# Side-chain replacements in an antibody Fv against a rice protein

The target is the uncharacterized protein Os08g0218700/LOC_Os08g12160 from Oryza sativa subsp. japonica. The binder, an antibody Fv, sits on a mostly helical site bordered by loops.

Target sequence, possibly a single domain: AKEEKPVVVLPPAAAPGEAPSADAAAFVRSCCDTALQADRDGSSFCYYHLLPYAAFFEGNQVKVAEVAATILSTNLWVYVDQLRKVQGGAGKGDPNLNACVDDFSVAAGENITREALQSLGRLAAAGNGKRSKEDLENAQKWIKGVEKPYNGGIGKASGCEIGYLFTYSDDLPAQKTLGYTFDTASSLINHIKL

Starting Fv: VH: EVQLVQSGAEVKKPGASVKVSCKASGYTFTSYYIHWVRQAPGQGLEWIGWINPSGGSTYYNEKFQGRATLTADTSTSTAYLELSSLRSEDTAVYYCARHRYHLFYWYFDSWGQGTLVTVSS VL: DIVMTQSPDSLAVSLGERATINCKSSQSVLYSEYNKNYLAWYQQKPGQPPKLLIYWASTRESGVPDRFSGSGSGTDFTLTISSLQAEDVAVYYCQQYYSYPTFGQGTKVEIK

Backbone model:
Amino acid sequence: AKEEKPVVVLPPAAAPGEAPSADAAAFVRSCCDTALQADRDGSSFCYYHLLPYAAFFEGNQVKVAEVAATILSTNLWVYVDQLRKVQGGAGKGDPNLNACVDDFSVAAGENITREALQSLGRLAAAGNGKRSKEDLENAQKWIKGVEKPYNGGIGKASGCEIGYLFTYSDDLPAQKTLGYTFDTASSLINHIKL
Amino acid sequence: EVQLVQSGAEVKKPGASVKVSCKASGYTFTSYYIHWVRQAPGQGLEWIGWINPSGGSTYYNEKFQGRATLTADTSTSTAYLELSSLRSEDTAVYYCARHRYHLFYWYFDSWGQGTLVTVSS
Amino acid sequence: DIVMTQSPDSLAVSLGERATINCKSSQSVLYSEYNKNYLAWYQQKPGQPPKLLIYWASTRESGVPDRFSGSGSGTDFTLTISSLQAEDVAVYYCQQYYSYPTFGQGTKVEIK
């Protein structure tokens, strides 16, 4: 675990040209609209990016959240990789970039990510009315940790000032999607019913 | 609902300074940047910079570097723009604005009502 | 900086007719992986702050009438008012948010 990157495995996506069943698609739409009801654009992102996995969900809202969390962790890990590349190149010597690499590396931490995904897996397997409050709280704690480096929260002592990273915008394409992938995962996790 | 309420109009002489306030409500003040934009009479919109109210970090458009100072008071949820060494070309309406999403998507769905600063002899 | 250039600087359009405003960026504002164009349109009426009309190049803000539509991709964008109303007399601005915000110079729309 210490020496290896997190293994982030998505279920098979639908084959090209194969549409999900109407029931499966409607379920994804329902989950996204419920979790992101105040955010039409975010709900659209949620629907179209989770729809390829619709056959996997089988009416289980926690499986939807689990896939969303996996997509977020992939996006975050790619982002850390990009930040490190900039740190070694165009951003060499930039103390804010150094702080951002540190902060996002903590947020993308292998152990906390694995623990959160395992908690979501247990929540998915448990069935309605038997889901662990502790597993949900663990997933929610992970989401708060992921939020820290790019959400200036009340009382935060910021190491990373993300507004300065716009200098490297062309070298940080994963930054373009983090807001959407975070909002999708966070909202779906917070709407899990025990 | 998000509201940004600015201080009243100011009349200043060249060489003076002005400080415009922007009081925020309806959201967690320290979770979003406050951006400042100005508009000279008959002219377009000109972005001045941003402040992160959490910790006070700032970024300035190069044109305003050295003359503009952005500050925030988290106890009153109020952001401030101070502009020094005023010239007649600084006559403008000054707006504060907030973006809808956290730090990554800077389109502005909330704007203050604007503060007219007039610089004349 | 990404420079945003609008055309025309002003236009006069008869009530009920189509108004077309163009915006060009000096570099692409498209994130092709998610097919998202980082472009917004604002309406500003006299004495008022700007009002968000369109974001992501083509998504209407809540409460914005259907006659407003945005189109285009990459570097070339268009705001269309399909049937101009009296209340649409305003200055319209495009704005990119692919990097630090920059605005077009504005297009004044008047009734002919």
């Amino acid at each position: 675990a210490k020496e290896e990157k997190p293994v982030v495995v998505l279920p098979p996506a639908a084959a090209p040209g194969e549409a999900p069943s109407a029931d499966a698609a409607a379920f994804v739409r329902s989950c996204c609209d419920t979790a992101l009801q105040a955010d039409r654009d975010g709900s659209s992102f949620c629907y179209y990016h989770l729809l390829p996995y619709a056959a996997f969900f089988e009416g289980n809202q926690v499986k939807v959240a689990e896939v969303a969390a996996t997509i977020l962790s992939t996006n975050l890990w790619v982002y850390v990789d990009q930040l490190r590349k900039v740190q070694g190149g165009a951003g060499k010597g930039d103390p804010n970039l150094n702080a951002c690499v540190d902060d996002f590396s903590v947020a993308a931490g292998e152990n906390i990510t694995r623990e959160a995904l395992q908690s979501l897996g247990r929540l998915a397997a448990a069935g309605n009315g038997k889901r662990s409050k502790e597993d949900l709280e663990n997933a929610q704690k992970w989401i708060k940790g992921v939020e820290k480096p790019y959400n200036g929260g009340i009382g935060k002592a910021s190491g990373c000032e993300i507004g300065y990273l716009f200098t490297y915008s062309d070298d940080l394409p994963a930054q373009k999607t983090l807001g959407y992938t975070f909002d999708t995962a966070s909202s779906l996790i917070n709407h899990i019913k025990l | 609902e998000v509201q940004l309420v600015q201080s009243g109009a100011e009349v200043k002489k060249p060489g003076a300074s002005v400080k415009v306030s922007c009081k925020a409500s309806g959201y967690t003040f320290t979770s979003y940047y406050i951006h400042w934009v100005r508009q000279a009479p008959g002219q377009g919109l000109e972005w001045i910079g941003w402040i992160n109210p959490s910790g006070g970090s700032t970024y300035y458009n190069e044109k305003f570097q050295g003359r503009a100072t952005l500050t925030a008071d988290t106890s009153t949820s109020t952001a401030y723009l101070e502009l020094s060494s005023l010239r007649s070309e600084d006559t403008a309406v000054y707006y504060c604005a907030r973006h809808r999403y956290h730090l990554f998507y800077w389109y502005f769905d909330s704007w203050g009502q604007g503060t007219l600063v007039t610089v004349s002899s | 900086d990404i420079v945003m250039t609008q055309s025309p600087d002003s236009l006069a359009v008869s009530l009920g007719e189509r108004a077309t405003i163009n915006c060009k960026s000096s570099q692409s504002v498209l994130y092709s992986e998610y097919n998202k164009n980082y472009l917004a349109w604002y309406q500003q009426k006299p004495g008022q702050p700007p009002k968000l009309l369109i974001y992501w190049a083509s998504t209407r803000e809540s409460g914005v009438p259907d006659r407003f539509s945005g189109s285009g991709s990459g570097t070339d964008f268009t705001l269309t008012i399909s049937s101009l109303q009296a209340e649409d007399v305003a200055v319209y601005y495009c704005q990119q948010y692919y990097s630090y915000p920059t605005f077009g110079q504005g297009t004044k729309v008047e009734i002919k």

The structures here are computed, so every effect on binding is a prediction rather than a measurement. Numbering is sequential along each chain. Binder residues carry VH or VL, and unprefixed residues belong to the target. Each candidate is made from, and compared with, the best design so far, called the reference.

## Candidate 1: VH W50N

VH W50, in CDR-H2, lies against target E161, G163 and Y164. Our model estimates that asparagine here greatly diminishes binding. No reliable pose emerges, so we can only infer that the small polar side chain cannot replace the broad ring. The starting design remains the reference.

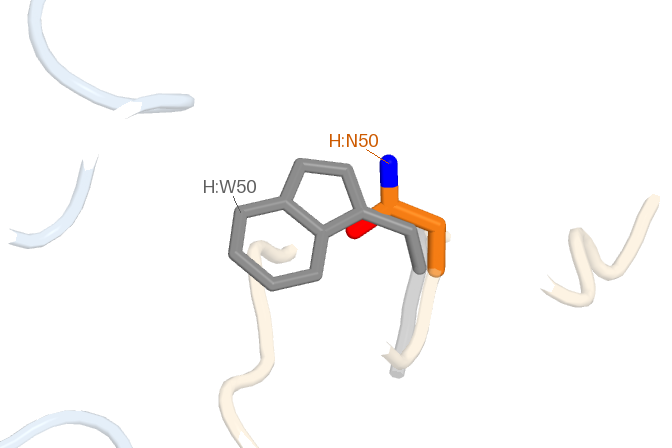
VH W50N, with the old binder overlaid on the new pose: the old side chain is gray, the new one orange, and target residues, otherwise blue, are too distant to draw. In every panel, a dashed line is a polar contact in that particular model; the text counts only contacts that most of the models share.

## Candidate 2: VH S57N and VL S99K

VH S57 hydrogen-bonds to E161, while VL S99, in CDR-L3, only grazes F166 and S169. Introduced into this binder, the pair is a predicted improvement for binding. VH N57 keeps the hydrogen bond and reaches Y164, and VL K99 forms a salt bridge with D170. Either added packing or charge pairing could be responsible. This becomes the reference.

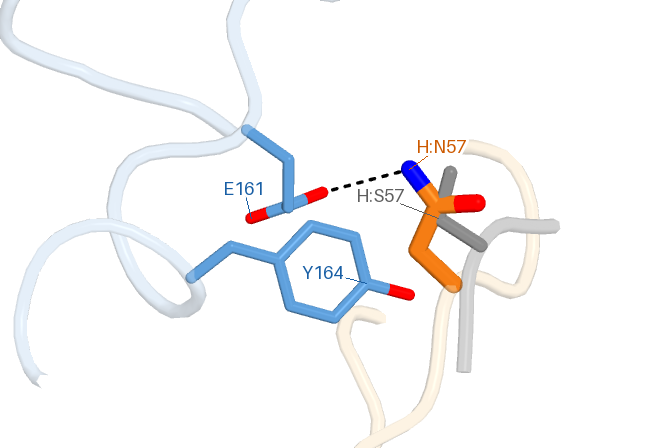
VH S57N with target E161 and Y164.

## Candidate 3: VL Y34W

VL Y34, in CDR-L1, rests on F45, H49 and T177. Introduced into the reference, tryptophan produces no net change in computed binding. The larger ring adds Y48 and Y180, but losses elsewhere, including the hydrogen bond from VL W56 to D41, may offset this. The reference stands.

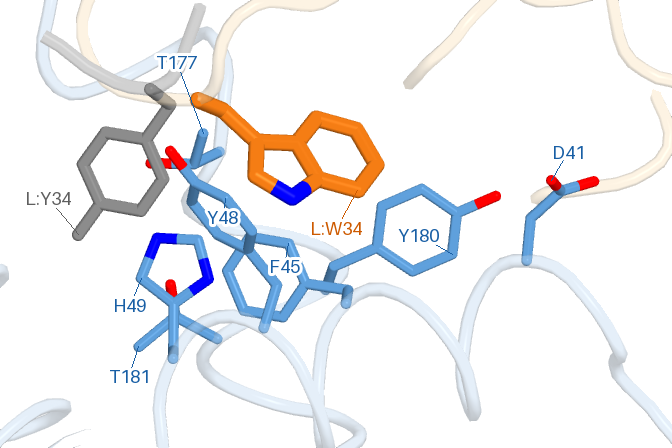
VL Y34W with target F45, Y48, H49, T177 and Y180.

## Candidate 4: VL Q27K and VL Y34W

In CDR-L1, VL Q27 brushes D170, and VL Y34 meets F45, H49 and T177. Upon both replacements, the complex is predicted to form about as readily. VL K27 finds no lasting partner, while VL W34 hydrogen-bonds to Y48 and T177 but leaves F45, apparently an even trade. Neither is kept.

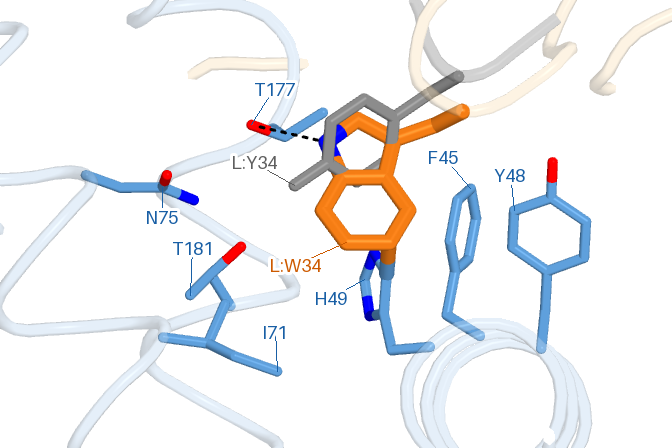
VL Y34W with target F45, Y48, H49 and T177.

## Candidate 5: VH G55S

VH G55, in CDR-H2, has no stable contact with the target. With serine, predicted binding moves in neither direction. The new hydroxyl bonds to E161, but VH Y33 loses its packing there. Perhaps a glutamate that already has several partners gains little from another. The reference is unchanged.

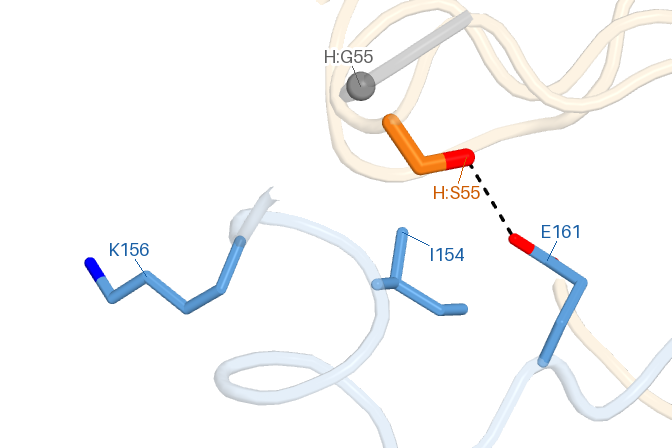
VH G55S with target I154, K156 and E161.

## Candidate 6: VH S54N, VH R100S and VH Y101K

VH S54 hydrogen-bonds to the G153 backbone. In CDR-H3, VH R100 has no regular partner and VH Y101 leans on D183. Our model estimates that the three replacements boost binding slightly.

VH N54 packs against I154 and bonds to its backbone, VH S100 stays unengaged, and VH K101 forms a salt bridge with D39. The loop contact or the charge pair may help, but no replacement is isolated. All three enter the reference.

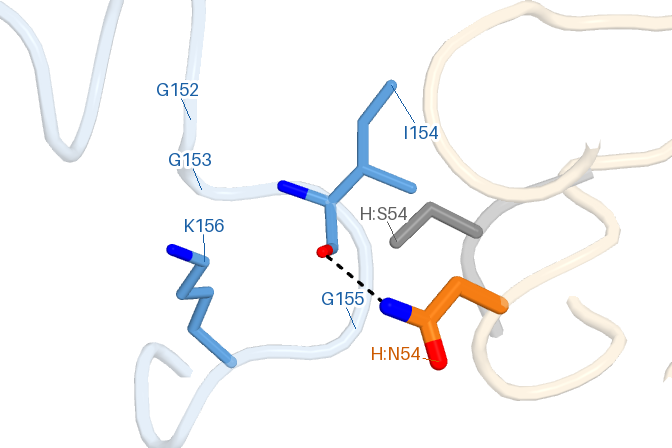
VH S54N beside the target loop from G152 to K156.

## Candidate 7: VH G55S, VH N57K and VH K101T

VH G55 is unengaged, VH N57 contacts E161 and Y164, and VH K101 pairs with D39. Together, these replacements are a predicted setback for binding. VH S55 bonds to E161, but VH K57 bonds to the G159 backbone instead of that glutamate, and VH T101 loses the salt bridge. Either loss may matter. Notice that a lysine beside an acid need not pair with it. The reference stands.

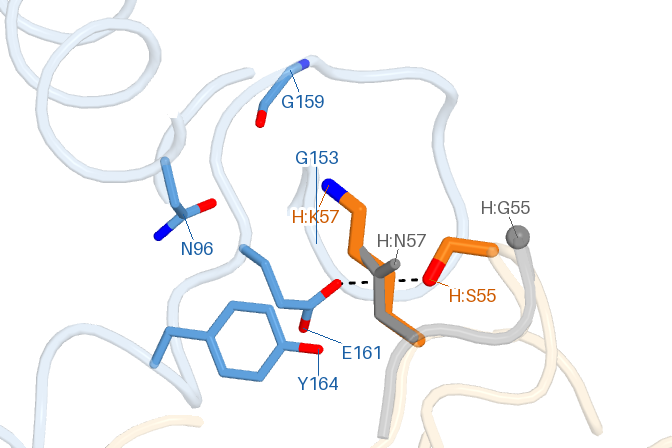
VH N57K and VH G55S with target G159, E161 and Y164.

## Candidate 8: VH W50T

VH W50 still covers E161, G163 and Y164. Introduced into the reference, threonine produces a loss in modelled binding. Of those partners, VH T50 retains only Y164, which also loses contacts with VH N57 and VH T58. Taken with VH W50N, this suggests that the patch needs a large, flat side chain. Tryptophan stays.

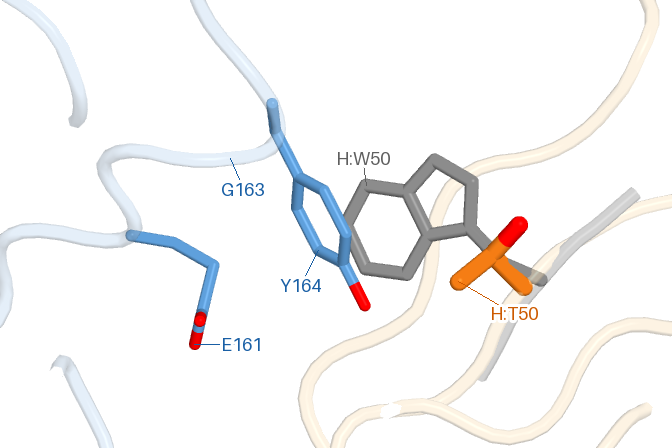
VH W50T with target E161, G163 and Y164.

## Candidate 9: VH G55S, VH K101T and VL T59K

VH G55 lacks a partner, VH K101 pairs with D39, and VL T59, in CDR-L2, hydrogen-bonds to D41. Upon these replacements, the complex is expected to form less readily. VH S55 again bonds to E161, VH T101 releases D39, and VL K59 lies against D39 and D41 without a salt bridge. Poorer polar pairing with these aspartates is a plausible cause. None is kept.

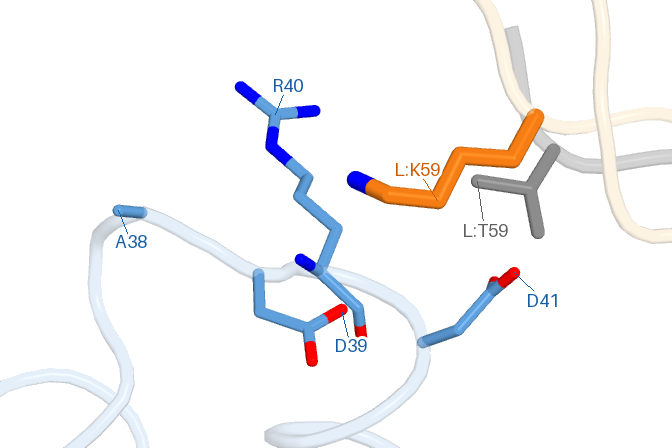
VL T59K with target A38, D39, R40 and D41.

## Candidate 10: VL Y34W

In the reference from candidate 6, VL Y34 still touches F45, H49 and T177. With tryptophan, computed binding stays about level. The ring adds Y180, while VH N54 and VH L103 lose their packing on I154. Either aromatic seems to suit this patch, and the reference holds.

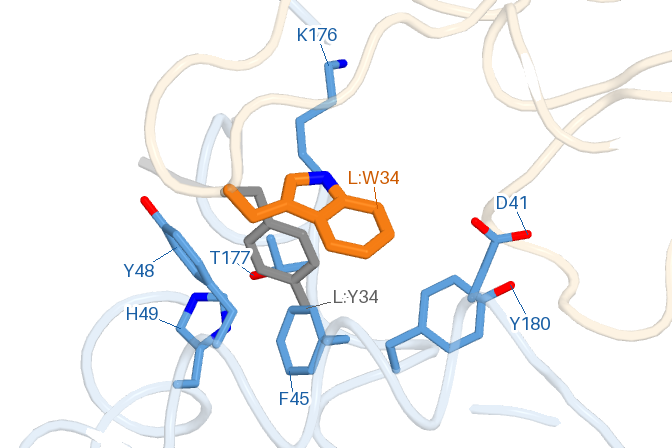
VL Y34W with target F45, H49, T177 and Y180.

## Candidate 11: VH K101T, VH L103I and VL Y34W

VH K101 pairs with D39, VH L103 in CDR-H3 touches I154 and I162, and VL Y34 meets F45, H49 and T177. Our model estimates that this combination boosts binding slightly.

VH T101 gives up the salt bridge, VH I103 keeps only I162, and VL W34 adds Y180. The contacts do not readily explain the gain. Since VL Y34W alone is neutral on this reference, the VH replacements probably contribute, perhaps in concert with it. All three are carried forward.

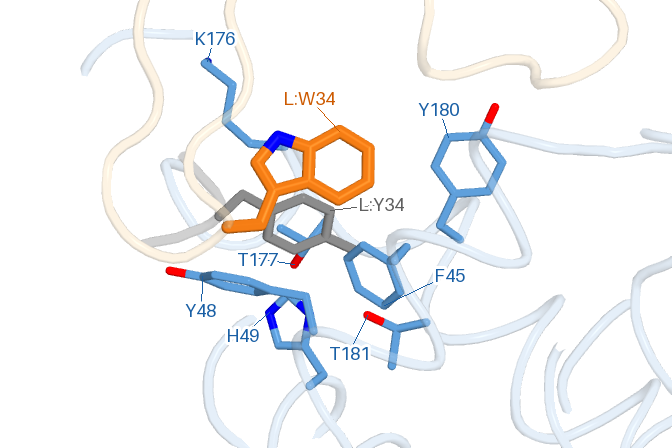
VL Y34W with target F45, Y48, H49, T177 and Y180.

## Candidate 12: VH G55S and VL W34Y

VH G55 remains unengaged, and VL W34 spans F45, H49, T177 and Y180. In this binder, the pair is a predicted setback for binding. VH S55 bonds to E161, VL Y34 loses Y180, and VH H102 loses its contacts with Y180 and D183. Reduced coverage of that helix may be the cause, although single replacements at both positions are neutral in earlier references. Neither is kept.

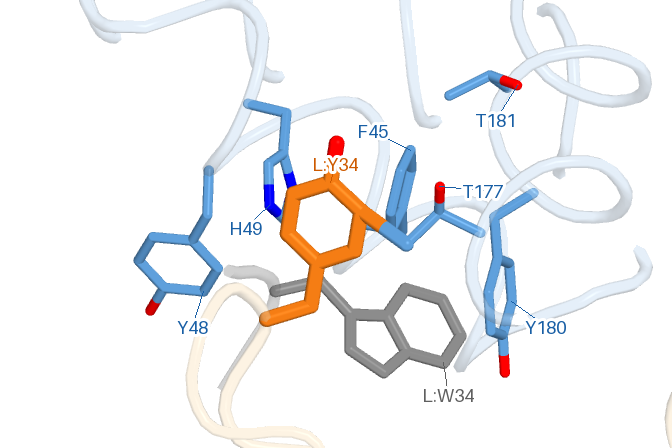
VL W34Y with target F45, H49, T177 and Y180.

## Candidate 13: VH G55S, VH I103L and VL W34Y

VH G55 has no partner, VH I103 touches I162, and VL W34 covers F45, H49, T177 and Y180. Introduced into the reference, the set produces a loss in predicted binding. VH S55 bonds to E161, VH L103 adds N151 and I154, and VL Y34 gains N75 and T181. Yet VL Y34 and VH H102 both leave Y180, which may outweigh those additions. The reference stands.

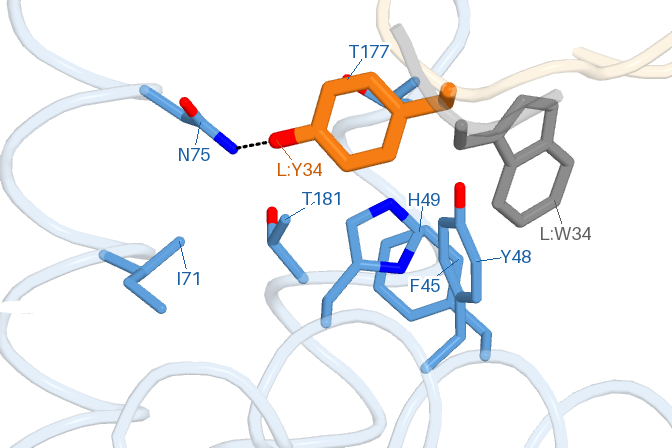
VL W34Y with target F45, H49, N75, T177 and T181.

## Candidate 14: VL W56K

VL W56, in CDR-L2, lies against D41 and Y180 and hydrogen-bonds to the latter. Upon replacement with lysine, the complex is predicted to form less readily. VL K56 keeps both partners and even forms a salt bridge with D41, but CDR-H3 loses some packing on K176, G179 and Y180. A flexible chain probably supports this region less well than a rigid ring. The replacement is dropped.

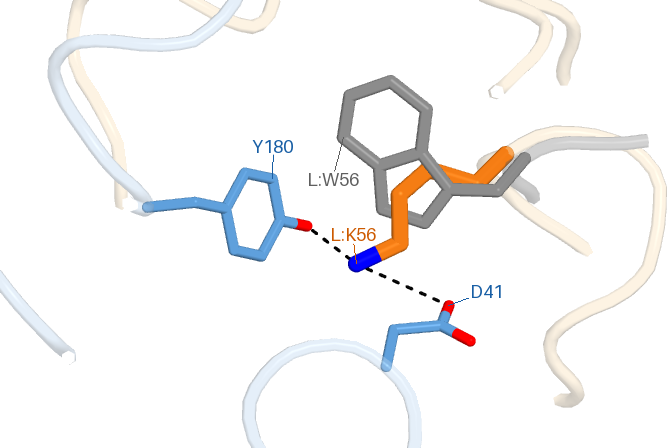
VL W56K with target D41 and Y180.

## The resulting design

Candidate 11 is the best overall, with predicted binding far better than the start. It carries VH S54N, VH S57N, VH R100S, VH Y101T, VH L103I, VL Y34W and VL S99K.

Its sequence: VH: EVQLVQSGAEVKKPGASVKVSCKASGYTFTSYYIHWVRQAPGQGLEWIGWINPNGGNTYYNEKFQGRATLTADTSTSTAYLELSSLRSEDTAVYYCARHSTHIFYWYFDSWGQGTLVTVSS VL: DIVMTQSPDSLAVSLGERATINCKSSQSVLYSEWNKNYLAWYQQKPGQPPKLLIYWASTRESGVPDRFSGSGSGTDFTLTISSLQAEDVAVYYCQQYYKYPTFGQGTKVEIK

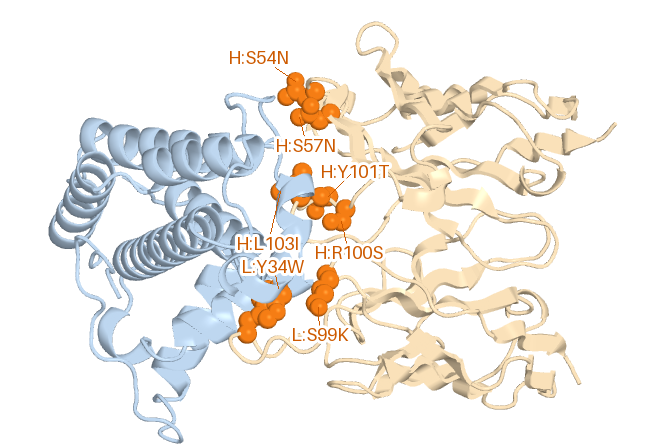
The whole final complex, with the target pale blue, the binder pale orange and side chains that differ from the start as orange spheres.

## What this target wants

The predictions favor a largely aromatic interface. VH W50 covers E161, G163 and Y164, while VH F104, VH W106 and VL Y100 gather around F166. VH Y105, VL Y31 and VL Y38 hold K176, and VL W56 meets Y180. VL position 34 accepts tyrosine or tryptophan, with tryptophan reaching Y180 in the best design.

Around this core, the favored design has neutral hydrogen-bond donors facing E161 (VH Y33, VH N52 and VH N57), a positive VL K99 facing D170, and an aliphatic VH I103 on I162. Its gains all come from combined replacements, so individual credit remains uncertain.

The predictions argue against small polar residues at VH position 50 and lysine at VL position 56. Less directly, they disfavor lysine at VH position 57 or VL position 59, and they show no benefit from VH G55S. Above all, they favor keeping a well-seated ring, even when a replacement offers a new salt bridge.